# Editing a minibinder against a DUF2147 domain-containing protein from Bacteroidota

Target sequence: MRTVLFTAALLLGLAVQAQSDKIVGRWTGDDMGEPITLVFDEEGFCTILSGTDVVGGPNMDVGGFPGYMAYEVSFGDPYNFIDLNVYLKEDGSFLGGMPGIFTLDGKEMHICLNFNGEVRPSAFVEDDSLWLTKE

Starting binder, 78 residues: MKLPKKMNKEEFLELYRRLKEEFKDVGISSEPYKFFKSLTEEDLKEVMKNEDEAEKVVRILLKVYFMYKIFKIFKKRR

Predicted starting complex, target first:
Amino acid sequence: MRTVLFTAALLLGLAVQAQSDKIVGRWTGDDMGEPITLVFDEEGFCTILSGTDVVGGPNMDVGGFPGYMAYEVSFGDPYNFIDLNVYLKEDGSFLGGMPGIFTLDGKEMHICLNFNGEVRPSAFVEDDSLWLTKE
Amino acid sequence: MKLPKKMNKEEFLELYRRLKEEFKDVGISSEPYKFFKSLTEEDLKEVMKNEDEAEKVVRILLKVYFMYKIFKIFKKRR
């Protein structure tokens, strides 16, 4: 039992790591002439950029408290899953997050996030979705 | 889980007032935003009398803060 669980957990960890490398990079879209960029780094942090606005990353200000925004992905069918999760630095406690779905096609990503709750989207909602191109 | 070192009542009330001013007329319907919009300064002063309840409310306010910041970026283009 223990050996089988350890091996399965190790294999799952390696698979997740290899697939998450497909996400690492800068992904930029344009909506009504305003560029927006999502940056997924190798350390597991996500940063959102729009003009001079910067939100997330490894050093995020959360209402005067130091925090960070991490991403986690799970590849699947028909959609891949992504979670953007915000934590406080002092104790690592989870404040909340945004579940989402995405698809990849080469350097193109279609992503949809739920800004209003904890329920993962079951389909792309135009107002909550972005078409991004990897830089 | 405990918030950083300390946030005295005045700092907490100031965070609440800033959020109320920044978030006026935001069309978000999530439960944390609904709770935040219904919250009065008198409610906060009462909540601050109990450390456990104060911690819960502060965490909701911080969640509202970061969700609003992200929402504003995404809604800027709409």

Every structure and binding outcome here is a computed prediction, with no measurement behind it.

## Candidate 1

The edits are K to R at position 76 and R to K at position 77, in the binder's tail. K76 forms a salt bridge with target D53, and R77 with target D31. How would this candidate fare against the starting design?

Prediction: Likely on par. R76 finds no lasting partner, and K77 only grazes target D31 and M32. The two salt bridges seem dispensable, though new contacts elsewhere may compensate. The starting design remains the current lead.

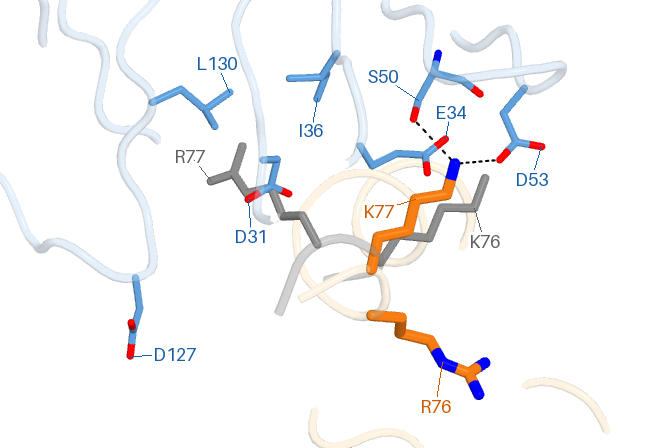
R77K and K76R near target D31 and D53, with old side chains in gray, new ones in orange and target residues in blue. In every panel, a dashed line is a polar contact in that particular model; the text goes by what most predictions agree on, which may be fewer bonds.

## Candidate 2

The edits are L to I at position 62 and K to R at position 69, both in helix 4. L62 packs against target V62, F65 and L88, while K69 just brushes target V55. Do they sacrifice binding strength?

Prediction: Yes, binding weakens. R69 gains a hydrogen bond to the target V54 backbone, but I62 trades target L88 for L95, and binder F66 loses target V62 and L95. Isoleucine branches nearer the backbone, which may disturb the shared hydrophobic patch.

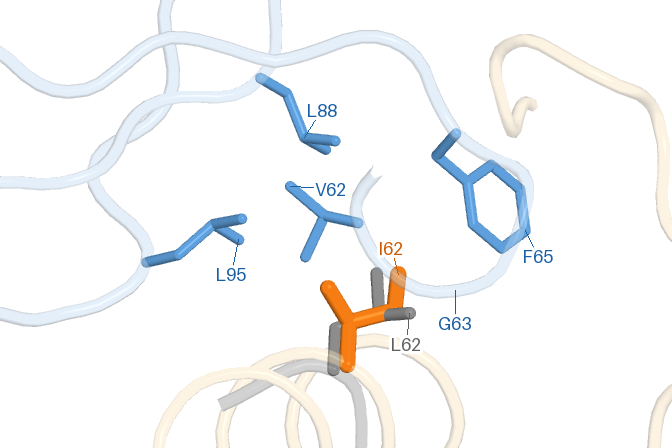
L62I beside target V62, F65, L88 and L95.

## Candidate 3

The edits are I to L at position 28 and R to K at position 77. Loop residue I28 lightly touches target N116, and R77 pairs with target D31. Does this candidate bind better or worse than the current lead?

Prediction: Better. L28 packs against target F115, and binder S29 gains a backbone hydrogen bond to target N116. K77 makes only faint contacts and brought no gain in candidate 1, so the leucine is the likelier contributor. Both edits carry forward into the new lead.

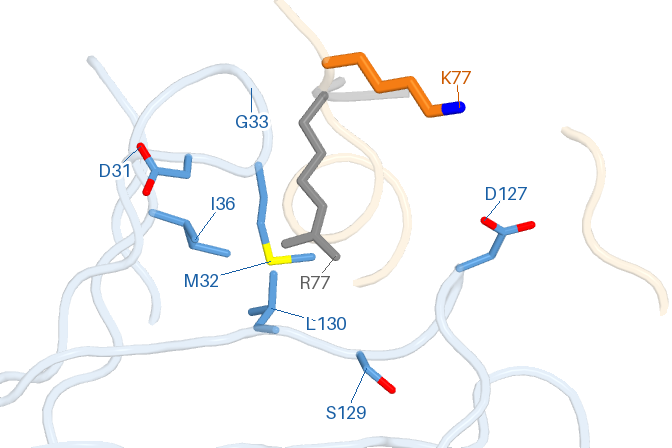
R77K near target D31, M32 and G33.

## Candidate 4

The edits are M to N at position 7 and F to G at position 74. Loop residue M7 rests on target F65, and F74 in helix 4 sits against target L113, F115 and L130. Do they improve or worsen binding?

Prediction: They worsen it greatly, and the binder cannot be placed reliably. Two hydrophobic contacts are removed together and glycine can destabilize a helix, so either edit could be responsible.

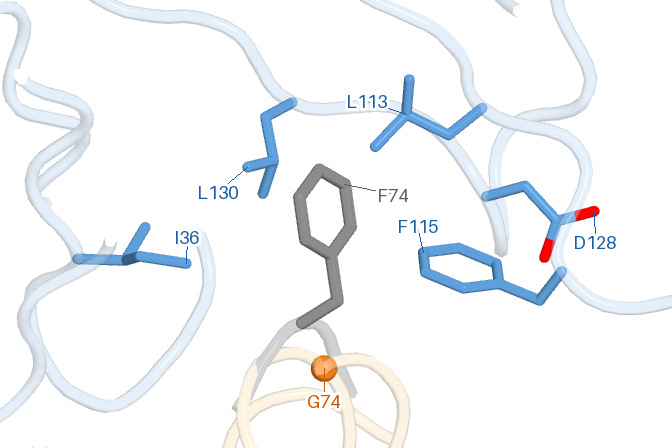
F74G, laid onto the earlier design's pose, near target L113, F115 and L130.

## Candidate 5

The edits are P to A at position 4 and F to V at position 66. Loop residue P4 grazes target F65, while F66 in helix 4 covers target M60, V62, V86, L95 and G96. Should they be avoided?

Prediction: Not necessarily; they look neutral. A4 has no steady partner, and V66 keeps target M60, V62 and V86. An aromatic ring appears optional at position 66. The lead is unchanged.

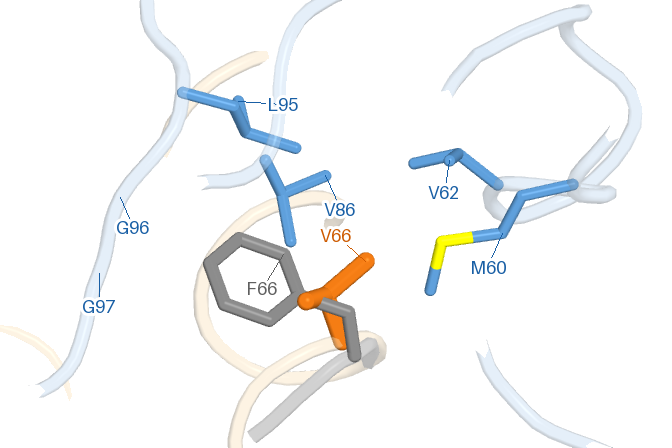
F66V among target M60, V62, V86 and L95.

## Candidate 6

The edits are K to R at position 63 and F to G at position 66. K63 in helix 4 forms a salt bridge with target E118, and F66 fills the patch around target V86. How would this candidate compare with the current lead?

Prediction: Likely worse. R63 turns to target L95, while G66 hardly reaches target M60 and V62. Without a side chain, position 66 probably leaves a cavity and a more flexible helix.

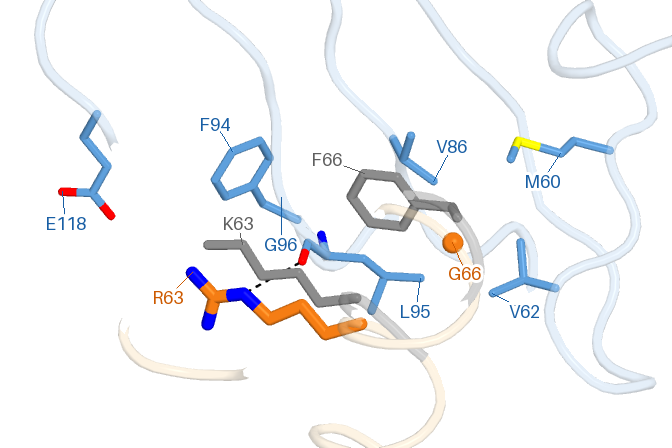
F66G and K63R near target V62, V86, L95 and E118.

## Candidate 7

The edits are L to K at position 28 and F to L at position 66. L28 lies against target F115, and F66 spans target M60, V62, V86, L95 and G96. Is binding strength lost?

Prediction: Yes, it drops. K28 finds no partner, and binder S29 and S30 let go of target N116. L66 keeps target V86, L95 and G96. A charged side chain plausibly suits F115 poorly, though the leucine may also contribute to the loss.

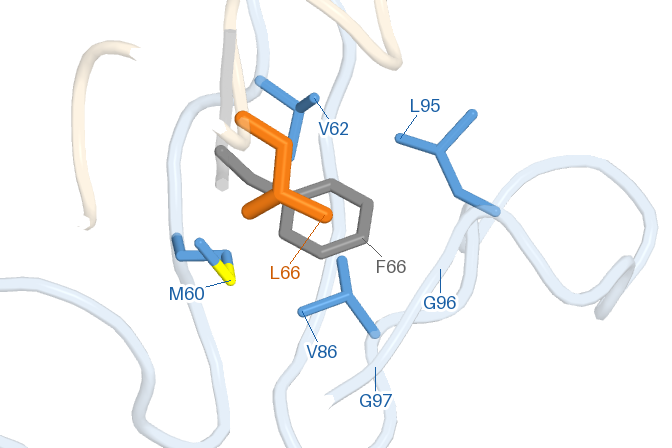
L66 replacing F66 near target V86, L95 and G96.

## Candidate 8

The edits are I to T at position 73 and K to N at position 75, late in helix 4. I73 contacts target I36, I48, D53 and V55. K75 bonds to the target D127 backbone and pairs with target D128. Is this a better or worse binder than the current lead?

Prediction: Worse. T73 keeps only target I48 and V55, and N75 makes only glancing contacts. Reduced hydrophobic coverage and the lost charge pair may both matter.

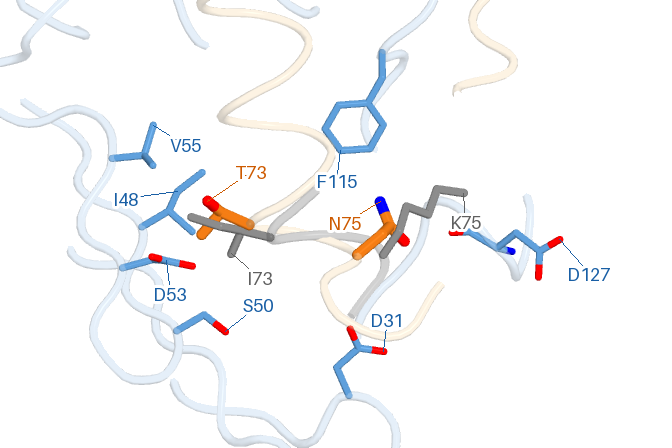
I73T and K75N near target I48, V55 and D127.

## Candidate 9

The edits are M to I at position 1 and K to I at position 63. The terminal M1 skims target D91 and S93, and K63 pairs with target E118. Do they help or harm binding?

Prediction: They harm it badly. I1 has no stable contact, I63 packs against target L95, and binder L62 loses target L88. The E118 salt bridge also goes, but these changes do not clearly explain so large a drop.

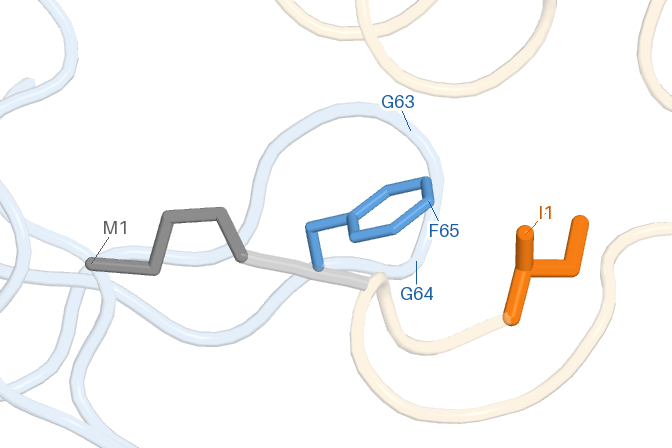
M1I, with the old binder laid onto the new pose, near target G63, G64 and F65.

## Candidate 10

The edits are S to Q at position 30, I to A at position 70 and K to M at position 76. Loop residue S30 touches target N116, I70 in helix 4 meets target V55, M69 and M98, and K76 pairs with target E34 and D53. Are they best avoided?

Prediction: Yes, binding falls. The pose shifts, and Q30 bonds to the target F115 backbone, but A70 keeps only target M98 and M76 has no partner. Since the K76 salt bridge seemed dispensable in candidate 1, lost bulk at position 70 is a plausible cause.

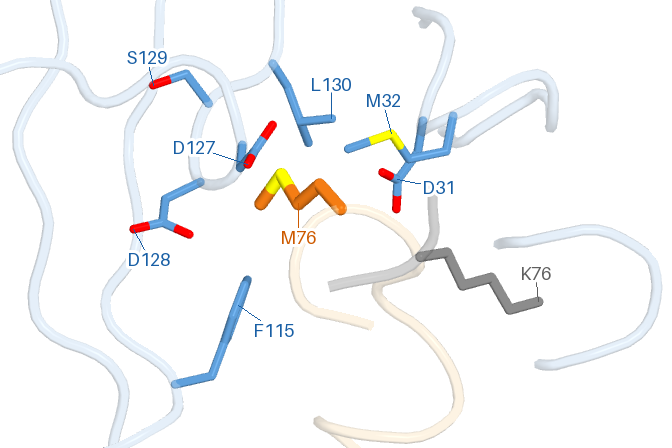
K76M, with the old binder laid onto the new pose, near target D31, M32 and D127.

## Candidate 11

The edits are L to V at position 28, I to V at position 70 and F to L at position 74. L28 contacts target F115, I70 contacts target V55, M69 and M98, and F74 contacts target L113, F115 and L130. How would the binder fare with all three?

Prediction: Likely worse than the current lead. V28 loses target F115, and binder S29 loses its bond to target N116. V70 settles on target I48, M98 and F115, and L74 on target I36, I48 and F115. Shrinking three side chains may loosen the fit, but none can be singled out.

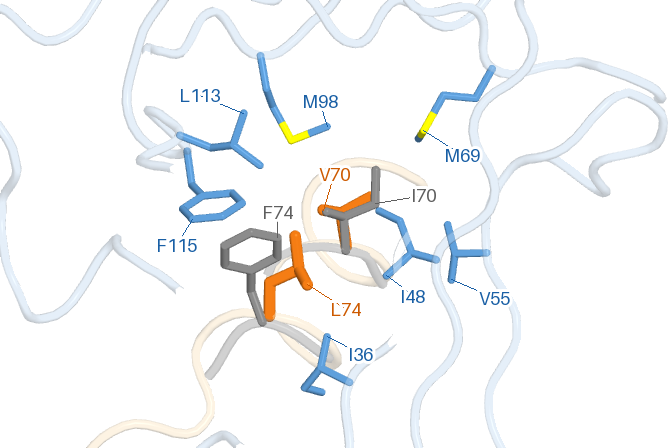
F74L and I70V near target I36, I48, M98 and F115.

## Candidate 12

The edits are K to G at position 63, F to M at position 66 and F to L at position 71, all in helix 4. K63 pairs with target E118, F66 covers the target V86 patch, and F71 leans on target F115. Do they cost binding strength?

Prediction: No, it is roughly preserved. M66 holds target M60, V62 and V86, L71 keeps target F115, and G63 just brushes target L95. The E118 salt bridge looks expendable, so its loss alone is unlikely to explain candidate 9. The lead stays the same.

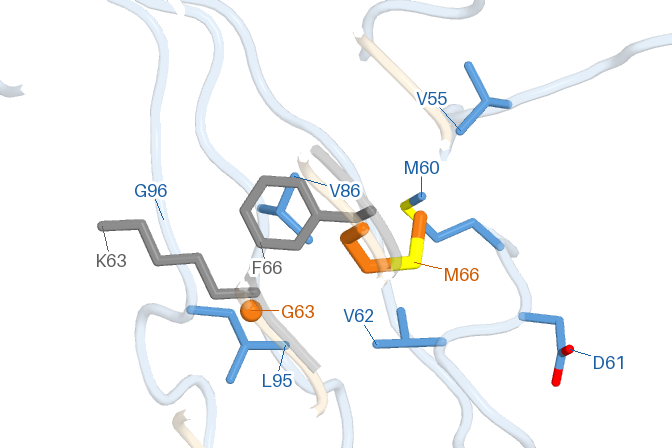
F66M and K63G near target M60, V62, V86 and L95.

## Candidate 13

The edits are S to Y at position 30 and L to Y at position 62. S30 touches target N116, and L62 nestles among target V62, G63, F65 and L88. Would this candidate bind better or worse than the current lead?

Prediction: Far worse, with no trustworthy bound arrangement. Tyrosine may be too bulky for the leucine's site, although a clash at position 30 is also possible.

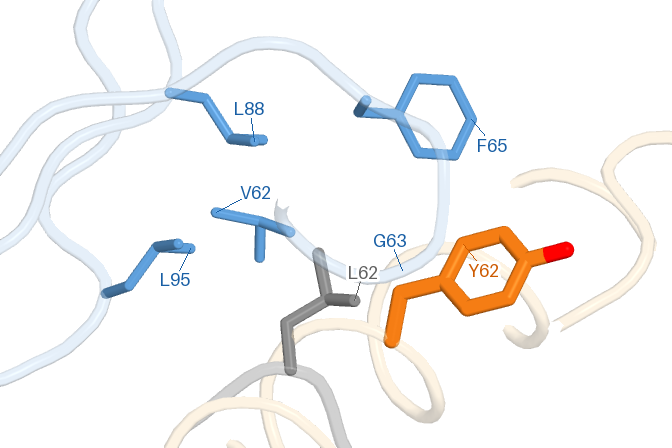
L62Y near target V62, G63, F65 and L88.

## Candidate 14

The edits are F to M at position 66, K to P at position 69 and R to K at position 78. F66 occupies the target V86 patch, K69 rests on target V55, and the terminal R78 grazes target D31. Does binding improve or worsen?

Prediction: It worsens. M66 keeps only target V86 and G96, P69 still meets target V55, and K78 gains a salt bridge to target D127. Methionine was tolerated in candidate 12, so suspicion falls on proline, which interrupts a helix's backbone hydrogen bonds.

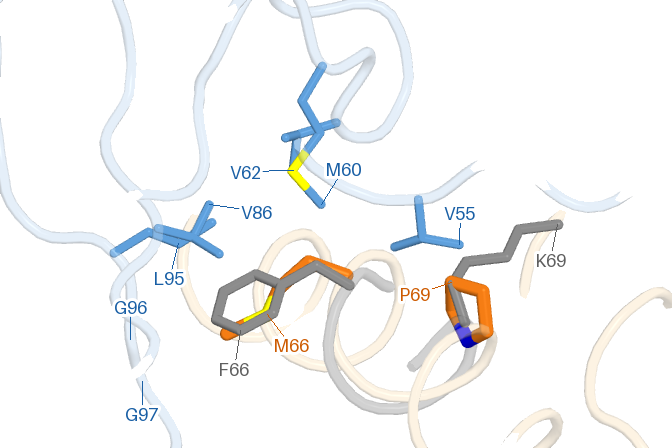
F66M and K69P near target V55, V86 and G96.

## Candidate 15

The edits are F to V at position 66, I to W at position 70 and F to Y at position 71. F66 covers target M60, V62, V86, L95 and G96, I70 meets target V55, M69 and M98, and F71 touches target F115. Should this combination be avoided?

Prediction: No, it boosts binding. W70 spreads across target M69, V86, G96, G97 and M98, V66 keeps target V86 and L95, and Y71 has no steady contact. The small valine probably makes room for tryptophan one helical turn away, and the target's glycines may let the broad ring lie close. All three edits enter the new lead.

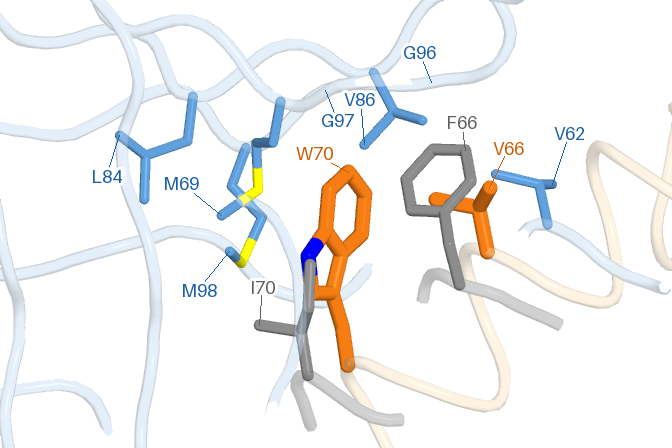
I70W and F66V against target M69, V86, G96, G97 and M98.

## Candidate 16

The edits are L to Q at position 15, Y to A at position 65 and V to L at position 66. L15 in helix 1 grazes target G63, Y65 in helix 4 packs against target V62 and G63, and V66 meets target V86 and L95. How would this candidate stand against the current lead?

Prediction: Likely worse. Q15 bonds to the target G63 backbone, but A65 loses target V62. L66 reaches target G96 while binder W70 loses it. Crowding of the tryptophan and removal of the tyrosine ring are both plausible costs.

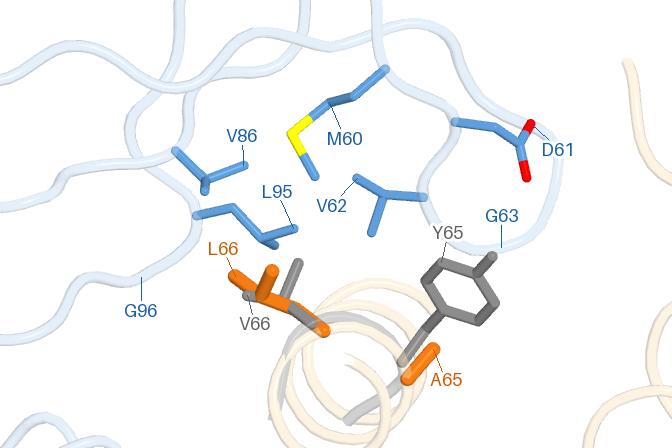
V66L and Y65A near target V62, G63, V86 and G96.

## Candidate 17

The edits are K to N at position 72, F to V at position 74 and K to F at position 75, all in helix 4. K72 brushes target D53, F74 contacts target I36, I48, M98 and F115, and K75 touches target F115 and pairs with target D128. Is binding strength sacrificed?

Prediction: Yes. N72 still only brushes target D53, V74 scarcely reaches target D31 and I36, and F75 has no partner. Valine may be too short here, and, as in candidate 8, a weaker result accompanies loss of the D128 salt bridge.

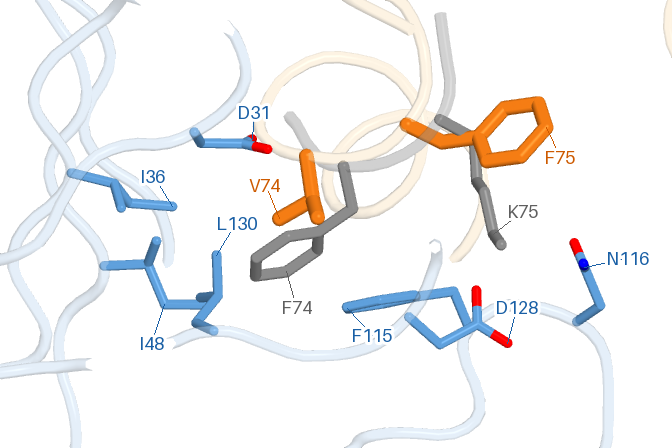
F74V and K75F near target I36, F115 and D128.

## Candidate 18

The edits are M to Q at position 7 and L to D at position 62. Both M7 and L62 pack against target F65, and L62 also meets target V62 and L95. Is binding better or worse than for the current lead?

Prediction: Far worse. Q7 loses its contact, the new aspartate keeps only target V62, and binder L3 also leaves target F65. Placing a charge against this hydrophobic patch is probably costly, and the lost methionine may add to the damage.

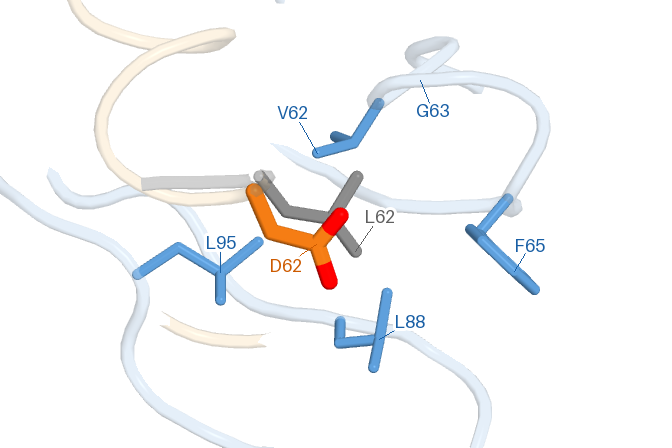
L62D near target V62, F65, L88 and L95.

## Candidate 19

The edits are D to N at position 25 and F to L at position 74. Loop residue D25 has no steady target contact, while F74 meets target I36, I48, M98 and F115. Do they strengthen or weaken binding?

Prediction: They strengthen it. N25 also stays off the target and L74 keeps only target M98, but binder L28 regains target F115 and binder S29 hydrogen-bonds to target N116. The gain may come indirectly from a better-seated loop. Leucine at position 74 also appeared in the weaker candidate 11, so context may matter. Both edits are kept.

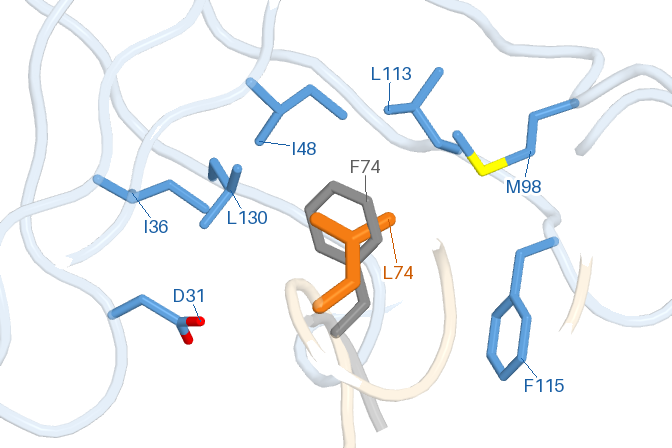
F74L near target I36, I48, M98 and F115.

## The final design

Candidate 19 is the best design overall: MKLPKKMNKEEFLELYRRLKEEFKNVGLSSEPYKFFKSLTEEDLKEVMKNEDEAEKVVRILLKVYVMYKWYKILKKKR

It carries N25, L28, V66, W70, Y71, L74 and K77. It is predicted to bind far better than the starting design, with a confidently modelled interface.

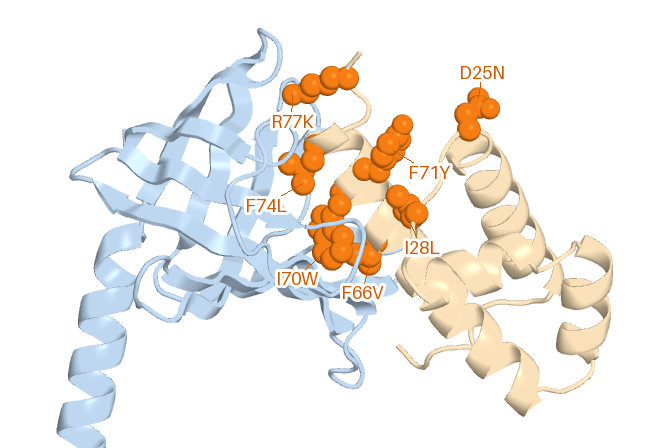
The final complex, with the target in pale blue, the binder in pale orange and side chains that differ from the start as orange spheres.

## What this target wants

The predictions favor a largely hydrophobic face on binder helix 4. Leucine suits position 62, against target V62, F65, L88 and L95, supported by binder L3, M7 and Y65. A small V66 beside a large W70 covers the target strands around V86 and G96 to M98. Binder I73 lies across target I48 and V55, and position 74 accepts phenylalanine or, in the final setting, leucine.

Around that core, the predictions favor binder L28 against target F115, S29 hydrogen-bonding to target N116, and K75 paired with target D128. The original salt bridges from binder positions 63, 76 and 77 appear optional.

The predictions disfavor replacing binder L62 or M7, shrinking position 70, placing lysine or valine at 28, threonine at 73 or valine at 74, and putting glycine at 66 or 74 or proline at 69. Every candidate combines edits, so these preferences for single positions remain inferences.